Student: Which surface of the target, Zgc:92606 from Salmonidae, does this nanobody cover? Numbering is sequential along each chain.

Target: MDSQYQRSVPLEVRRAEGERVRAKHPDKIPIIVERAARSRAPDLDKKKYLVPSDLTVGQLCFLIRQRVSMRPEEALFFFVNNSLPPSSSPLSAVYEEHHEEDLFLYMTYSNESVYGA

Starting binder: DVQLVESGGGLVQAGGSLRLSCAASGFRMDGRGYYWGRQAPGKGREWVSDIFDAFGFYYYASSVKGRFTISRDNAKNTLYLQMNNLKPEDTALYYCVKSQETTLMLYLFVWGQGTQVTVSS

Computed backbone of the complex, before any changes:
């Protein structure tokens, strides 16, 4: 388990929040976004995101790039389960395949295209 | 408790202008991370413009540069999008997004519901 959020918050608490959020906002996807451990990209203060289900991976990347204050020429890659999902994929599709037991989708970002384990 | 509500949409002839407003409640329009996006009927979403306050950076999609201007009025707690020389391809649901940086909110982004803009030829 790589997630800092999962290490700091017990499963019972995470699942309760995931269930509540999905019930209250069925049109949205709850996501935990964290920096990959070996990345030199800037870290984010907040990890929790609630986004429209039809937002694509590439569109979420746009928002994260702005928060991370990276230069336009610098690459930023998003990973789910150590794989690069296509940037055109809607987050609803990524969520259905990859959400975790607590009903969050977990993503990591890195300045490198290969996920570091 | 925390909301973004868009207004100012409507039907307008090609070549016309509209000014969209995005009113924030439950937090103050300060800090950074102010965005306008749009979604045309049957299409995916597209980022239109944004403001970074910390360094004064502005973004405009190439399709709207020179025609659209993003601004904000902190006294009125409102974000604006001035849209000039509108074209039929600008027809879309326009929505605002704010990155929420206070400890009172669990999630980073607040999403508005949107206001419809329809440009007729």
């Amino acid at each position: 388990m790589d997630s800092q959020y999962q290490r700091s918050v017990p499963l019972e608490v995470r699942r309760a929040e995931g269930e509540r959020v999905r019930a209250k906002h069925p049109d949205k996807i709850p996501i935990i976004v964290e920096r990959a451990a070996r990345s030199r990209a800037p870290d984010l203060d907040k990890k929790k995101y609630l986004v429209p289900s039809d937002l694509t991976v590439g569109q979420l990347c746009f928002l994260i790039r702005q928060r991370v204050s990276m230069r336009p020429e610098e690459a930023l890659f998003f990973f789910v389960n150590n794989s690069l999902p296509p940037s055109s994929s809607p987050l609803s599709a990524v969520y259905e395949e990859h959400h975790e037991e607590d009903l969050f989708l977990y993503m990591t970002y890195s300045n490198e295209s290969v996920y570091g384990a | 408790d925390v909301q973004l509500v868009e207004s100012g949409g409507g039907l307008v002839q090609a070549g016309g202008s509209l000014r969209l407003s995005c009113a924030a409640s439950g937090f103050r329009m300060d800090g950074r991370g102010y965005y306008w996006g749009r979604q045309a009927p049957g299409k995916g979403r597209e980022w239109v413009s944004d403001i970074f306050d910390a360094f004064g950076f502005y973004y405009y999609a190439s399709s709207v540069k020179g025609r659209f201007t993003i601004s904000r009025d902190n006294a009125k707690n409102t974000l604006y999008l001035q849209m000039n020389n509108l074209k039929p391809e600008d027809t879309a649901l326009y929505y605002c997004v704010k990155s929420q940086e206070t400890t009172l909110m669990l999630y980073l982004f607040v999403w508005g519901q949107g206001t419809q803009v329809t440009v007729s030829s």

Tutor: It covers an exposed strand and the helices beside it, where hydrophobic side chains lie among charged ones. The binder's CDR3 runs along target K48, Y49 and L50, while binder Y35 and W47 rest against target F62 and L63. All structures and outcomes here are computed, and none is measured.

Student: Binder S99 touches target R67, while binder Y107 hydrogen-bonds to target E17 and contacts V21, K48, Y49 and L50. Is S99W with Y107L better, worse or the same for binding?

Tutor: Worse, by prediction, so the starting design remains the parent sequence. No reliable pose emerges to show which mutation is responsible.

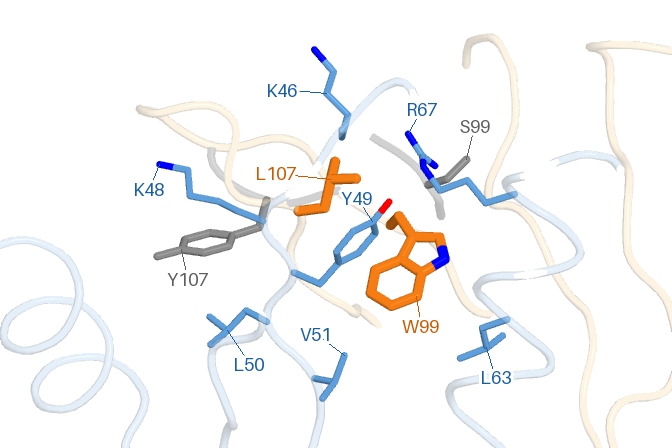
S99W and Y107L near target Y49, L50 and R67, with old side chains gray, new ones orange and target residues blue. Here and below, any dashes link polar atoms that lie close in one sampled model; only those that persist from model to model count as bonds in the text.

Student: Predict how F52R, L106W and Y107L together affect complex formation. Binder F52 rests on target Q66, L106 grazes target K48, and Y107 has the contacts just described.

Tutor: Complex formation is predicted to be favoured, and this becomes the parent sequence. The pose shifts: W106 takes over the hydrogen bond to target E17 and nestles among V21, P30, I32, L50 and F104. L107 pairs its backbone with target K48 and L50, while R52 sits near the like-charged target R65. A filled pocket and a paired strand plausibly explain the gain, though no mutation is isolated.

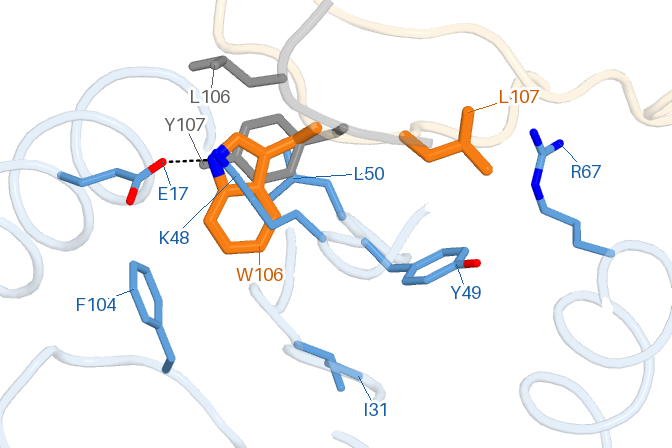
L106W and Y107L beside target E17, K48, L50 and F104.

Student: Binder L107 also leans on target Y49 and R67. Would you expect L107D to destabilise the complex?

Tutor: Yes, a large loss is predicted, so leucine stays. Aspartate keeps the backbone pairing and forms a salt bridge with target R67, but binder G33 and Y35 lose contacts with the target helix. The charge pair apparently cannot replace leucine's nonpolar packing.

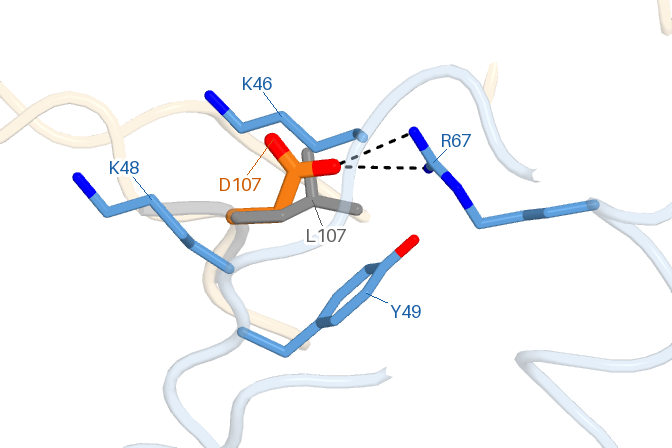
L107D among target K46, K48, Y49 and R67.

Student: In CDR2, F57 has no consistent partner and Y59 touches target F62 and P72. How does F57W with Y59K compare with the parent sequence?

Tutor: Predicted binding is far worse, and both are dropped. There is no dependable pose, so contacts cannot explain the loss or separate the mutations.

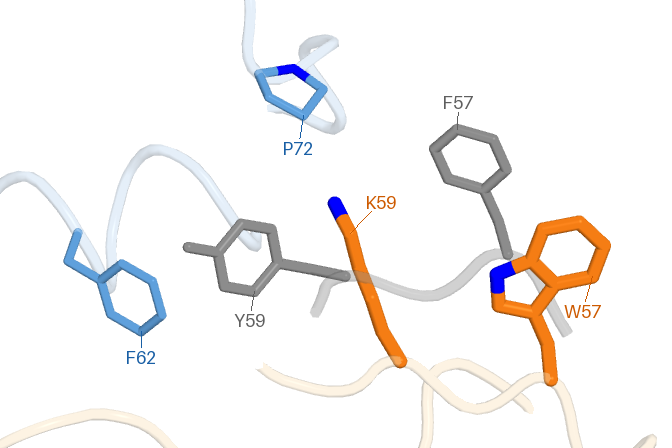
F57W and Y59K with target F62 and P72.

Student: Binder R52 lies near the positive target R65. What does R52E do to complex formation?

Tutor: It is predicted to be strongly disfavoured, so arginine stays. Reversing the charge looks attractive on paper, yet no convincing pose results, and the cause is unclear.

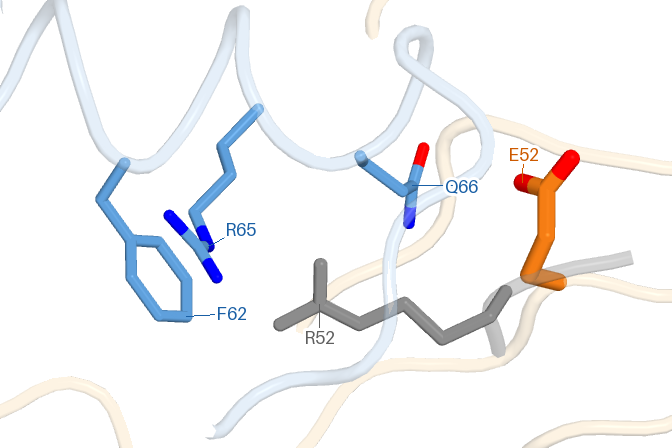
R52E laid onto the earlier pose, near target F62, R65 and Q66.

Student: Binder F55 makes no lasting contact, and L108 touches target K28 and L50. Would F55D with L108I destabilise the complex?

Tutor: No, it is predicted to be stabilised, and both enter the parent sequence. D55 still has no steady partner, while I108 keeps only target L50. Isoleucine's branching may suit an extended backbone, and aspartate may suit an exposed site, but the contacts do not settle it.

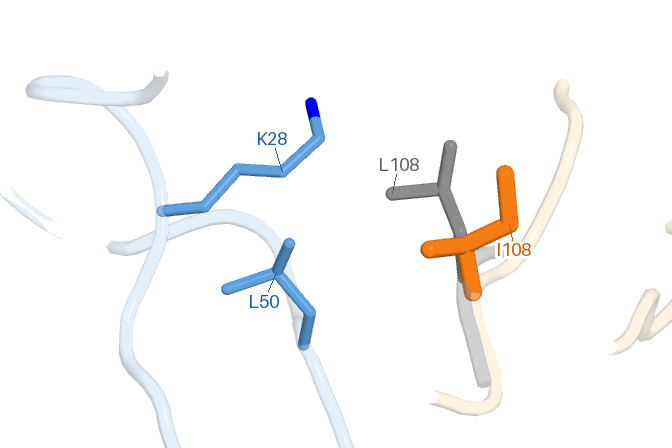
L108I beside target K28 and L50.

Student: Binder R52 now touches target Q66 and hydrogen-bonds to the M70 backbone. Is R52K better, worse or the same?

Tutor: About the same in predicted binding, so R52 remains. Lysine hydrogen-bonds to the backbones of target Q66 and V68, suggesting that either long, positive donor can serve this helix end.

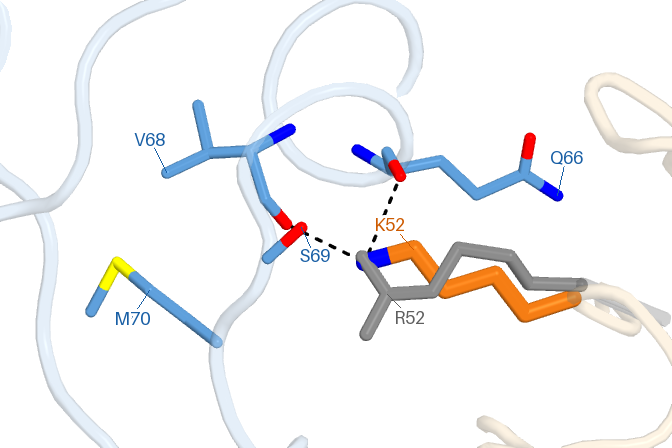
R52K near target Q66, V68, S69 and M70.

Student: Predict the outcome of G33N, F57A and F109L. The G33 backbone bonds to target Q66, F57 lies against target M70, R71 and P72, and F109 contacts target Y49, V51 and L63.

Tutor: Complex formation is predicted to be strongly disfavoured, and none is kept. With three changes and no trustworthy pose, the cause cannot be assigned.

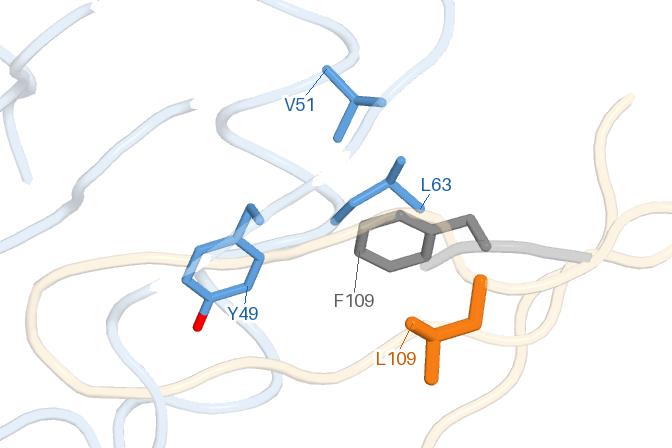
F109L laid onto the earlier pose, by target Y49, V51 and L63.

Student: Binder M105 only brushes target K48. Would M105G with F109L, replacing that same ring, destabilise the complex?

Tutor: No, stabilisation is predicted, and both join the parent sequence. The G105 backbone hydrogen-bonds to target K46, and binder L104 gains a backbone bond to target K48. L109 touches just target L63. Glycine may let the loop settle closer, although its share of the gain is unknown.

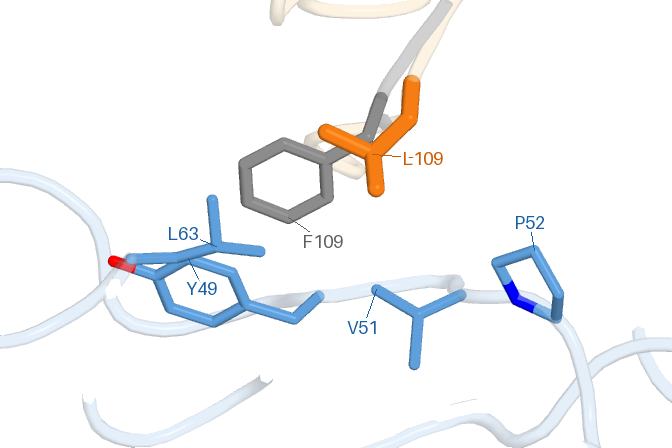
F109L near target Y49, V51, P52 and L63.

Student: Binder I108 rests on target L50, and L109 on target L63. Is I108L with L109M better, worse or the same?

Tutor: Far worse in predicted binding, so the parent sequence stands. Both contacts persist, and L108 also reaches target K28. That does not explain the loss, though side-chain shape may matter here.

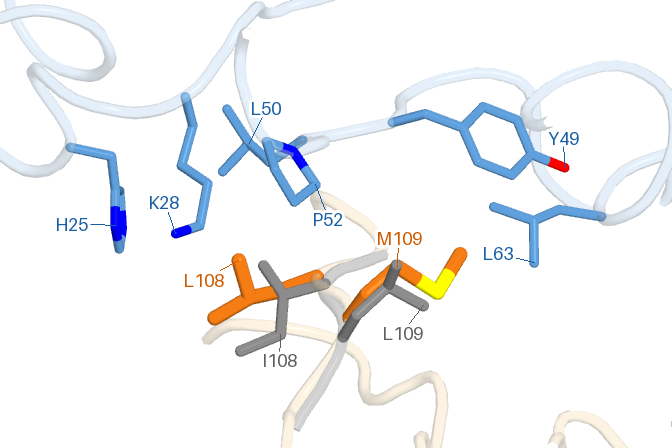
I108L and L109M by target K28, L50 and L63.

Student: Binder S99 now makes only glancing contact with target R67. What do you predict for S99W alone?

Tutor: Complex formation is predicted to be favoured, and W99 is carried forward. It lies against target Y49, V51, L63 and R67, and binder Y35 regains a bond to the target L63 backbone. The large ring probably covers hydrophobic surface that serine cannot reach. Binder F109 formerly touched much of that patch, so its replacement may have made room.

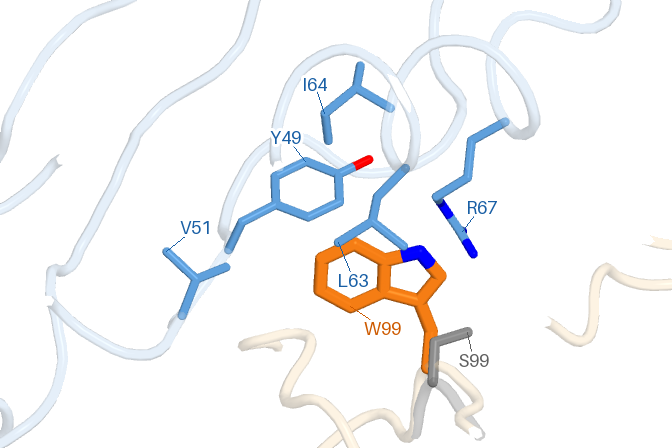
S99W among target Y49, V51, L63 and R67.

Student: Would G33N, F57A and L104G destabilise the complex? G33 now skims target Q66, F57 touches target R71, and the L104 backbone bonds to target K48.

Tutor: No, predicted stability stays about the same, and the parent sequence is unchanged. N33 bonds to the target Q66 backbone, A57 has no steady contact, and G104 keeps its bond, which needs no side chain. G33N and F57A also appear in an earlier, much poorer variant, so their context seems to matter.

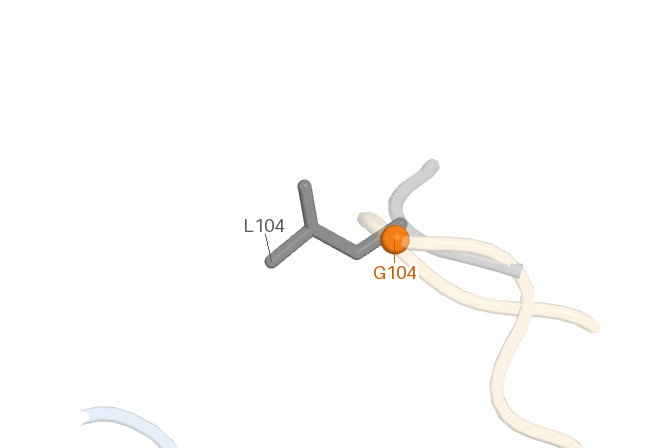
L104G, with no target residue close enough to draw.

Student: Binder R32 has no regular partner, while L107 pairs with the target strand and touches K46, Y49 and R67. How does R32N with L107K compare?

Tutor: Far worse, by prediction, and neither is kept. No reliable pose appears. Lysine might be repelled by target K46 and R67, but R32N could contribute too.

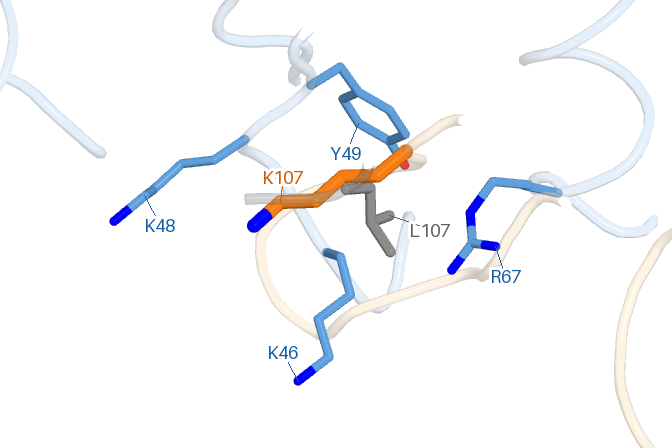
L107K laid onto the earlier pose, among target K46, K48, Y49 and R67.

Student: Binder Y59 sits against target F62. Predict the effect of Y59N.

Tutor: It is predicted to leave complex formation essentially unaffected, so Y59 stays. N59 touches target P72 instead. Binder Y34 gains a hydrogen bond to target Q66 while binder R52 loses one, so the changes may offset each other.

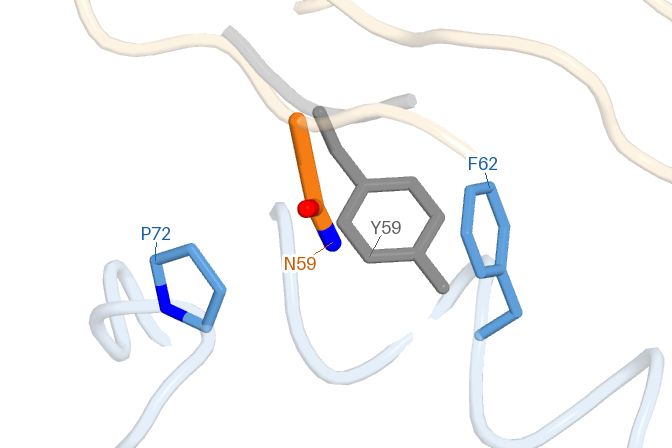
Y59N beside target F62 and P72.

Student: With binder I108 still on target L50 and L109 on target L63, would I108L with L109E destabilise the complex?

Tutor: Yes, severe destabilisation is predicted, and both are discarded. Each keeps its neighbour, but binder Y35 loses contacts with target F62, L63 and Q66, despite some added packing elsewhere. A carboxylate against leucine is probably costly, though I108L, shared with another poor variant, is also suspect.

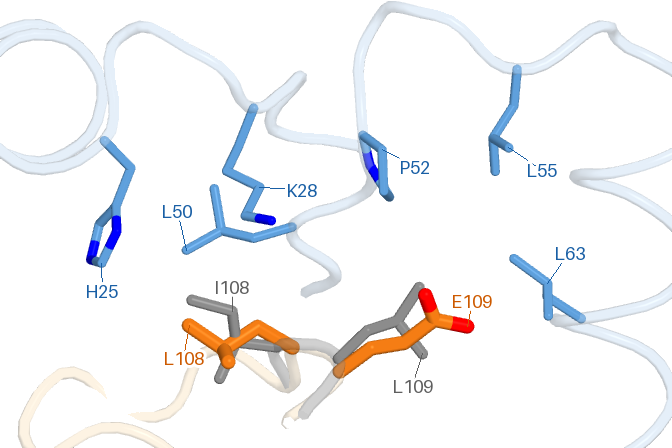
I108L and L109E near target L50, P52 and L63.

Student: Binder R52 bonds to the target Q66 backbone and touches S69, Y59 meets target F62, and L109 meets target L63. Is R52Y with Y59V and L109F better, worse or the same?

Tutor: Predicted binding is far worse, so the parent sequence holds. Y52 touches target Q66 without the hydrogen bond, V59 contacts target F62 and P72, and F109 contacts target P52 and L63. Binder W47 loses its bond to target Q59. Lost hydrogen bonds or crowding near binder W99 could be responsible.

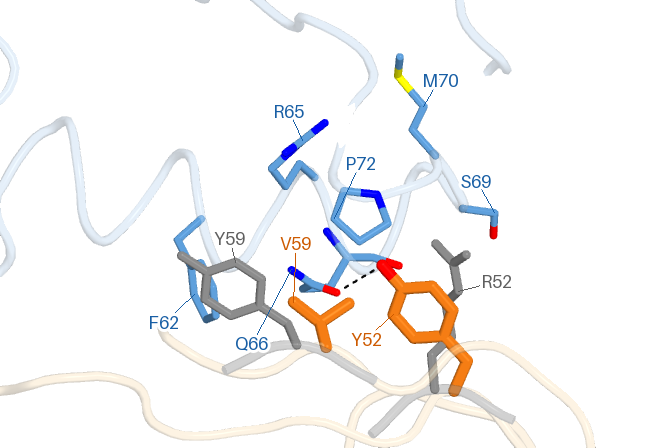
R52Y and Y59V near target F62, Q66 and P72.

Student: Binder W106 bonds to target E17 and contacts V21, P30, K48, Y49, L50 and F104. How does W106M affect complex formation?

Tutor: It is predicted to stay about the same, and W106 is retained. Methionine touches only target P30, K48 and L50. A flexible hydrophobic chain apparently suffices, so the hydrogen bond may be dispensable.

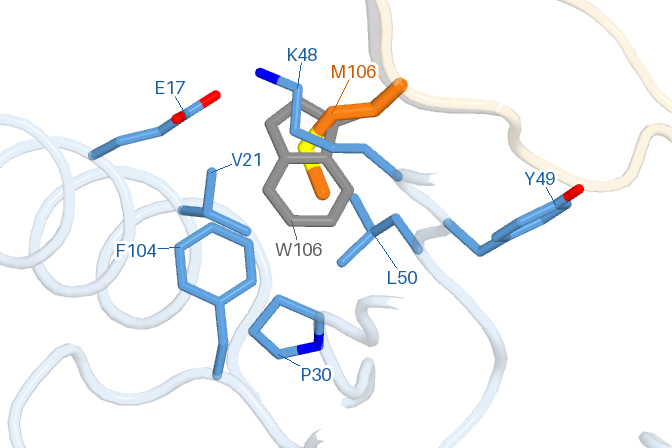
W106M among target E17, P30, L50 and F104.

Student: Which design is best overall?

Tutor: The one carrying F52R, F55D, S99W, M105G, L106W, Y107L, L108I and F109L. It is predicted to bind far better than the start, with a confidently modelled interface.

Final binder: DVQLVESGGGLVQAGGSLRLSCAASGFRMDGRGYYWGRQAPGKGREWVSDIRDADGFYYYASSVKGRFTISRDNAKNTLYLQMNNLKPEDTALYYCVKWQETTLGWLILVWGQGTQVTVSS

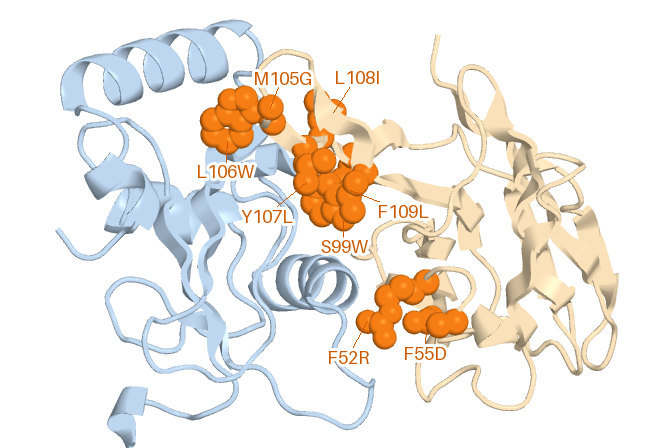
The final complex, with the target pale blue, the binder pale orange and side chains that differ from the start as orange spheres.

Student: What does this target want from a binder?

Tutor: The predictions favour a hydrophobic CDR3 whose backbone pairs with target K48 and L50. On the binder, that means tryptophan or methionine at 106, leucine at 107, isoleucine at 108, and tryptophan at 99 alongside leucine at 109, perhaps helped by glycine at 105. Binder Y35 and W47 cover the target helix around F62 and L63, and arginine or lysine at binder 52 suits its end. Binder positions 57, 59 and 104 can tolerate smaller residues in some settings.

The predictions disfavour aspartate at binder 107 and glutamate at 52, even with target arginines nearby. Lysine at 107, glutamate or methionine at 109 and a return to leucine at 108 also look worth avoiding, although that evidence comes only from combined mutations.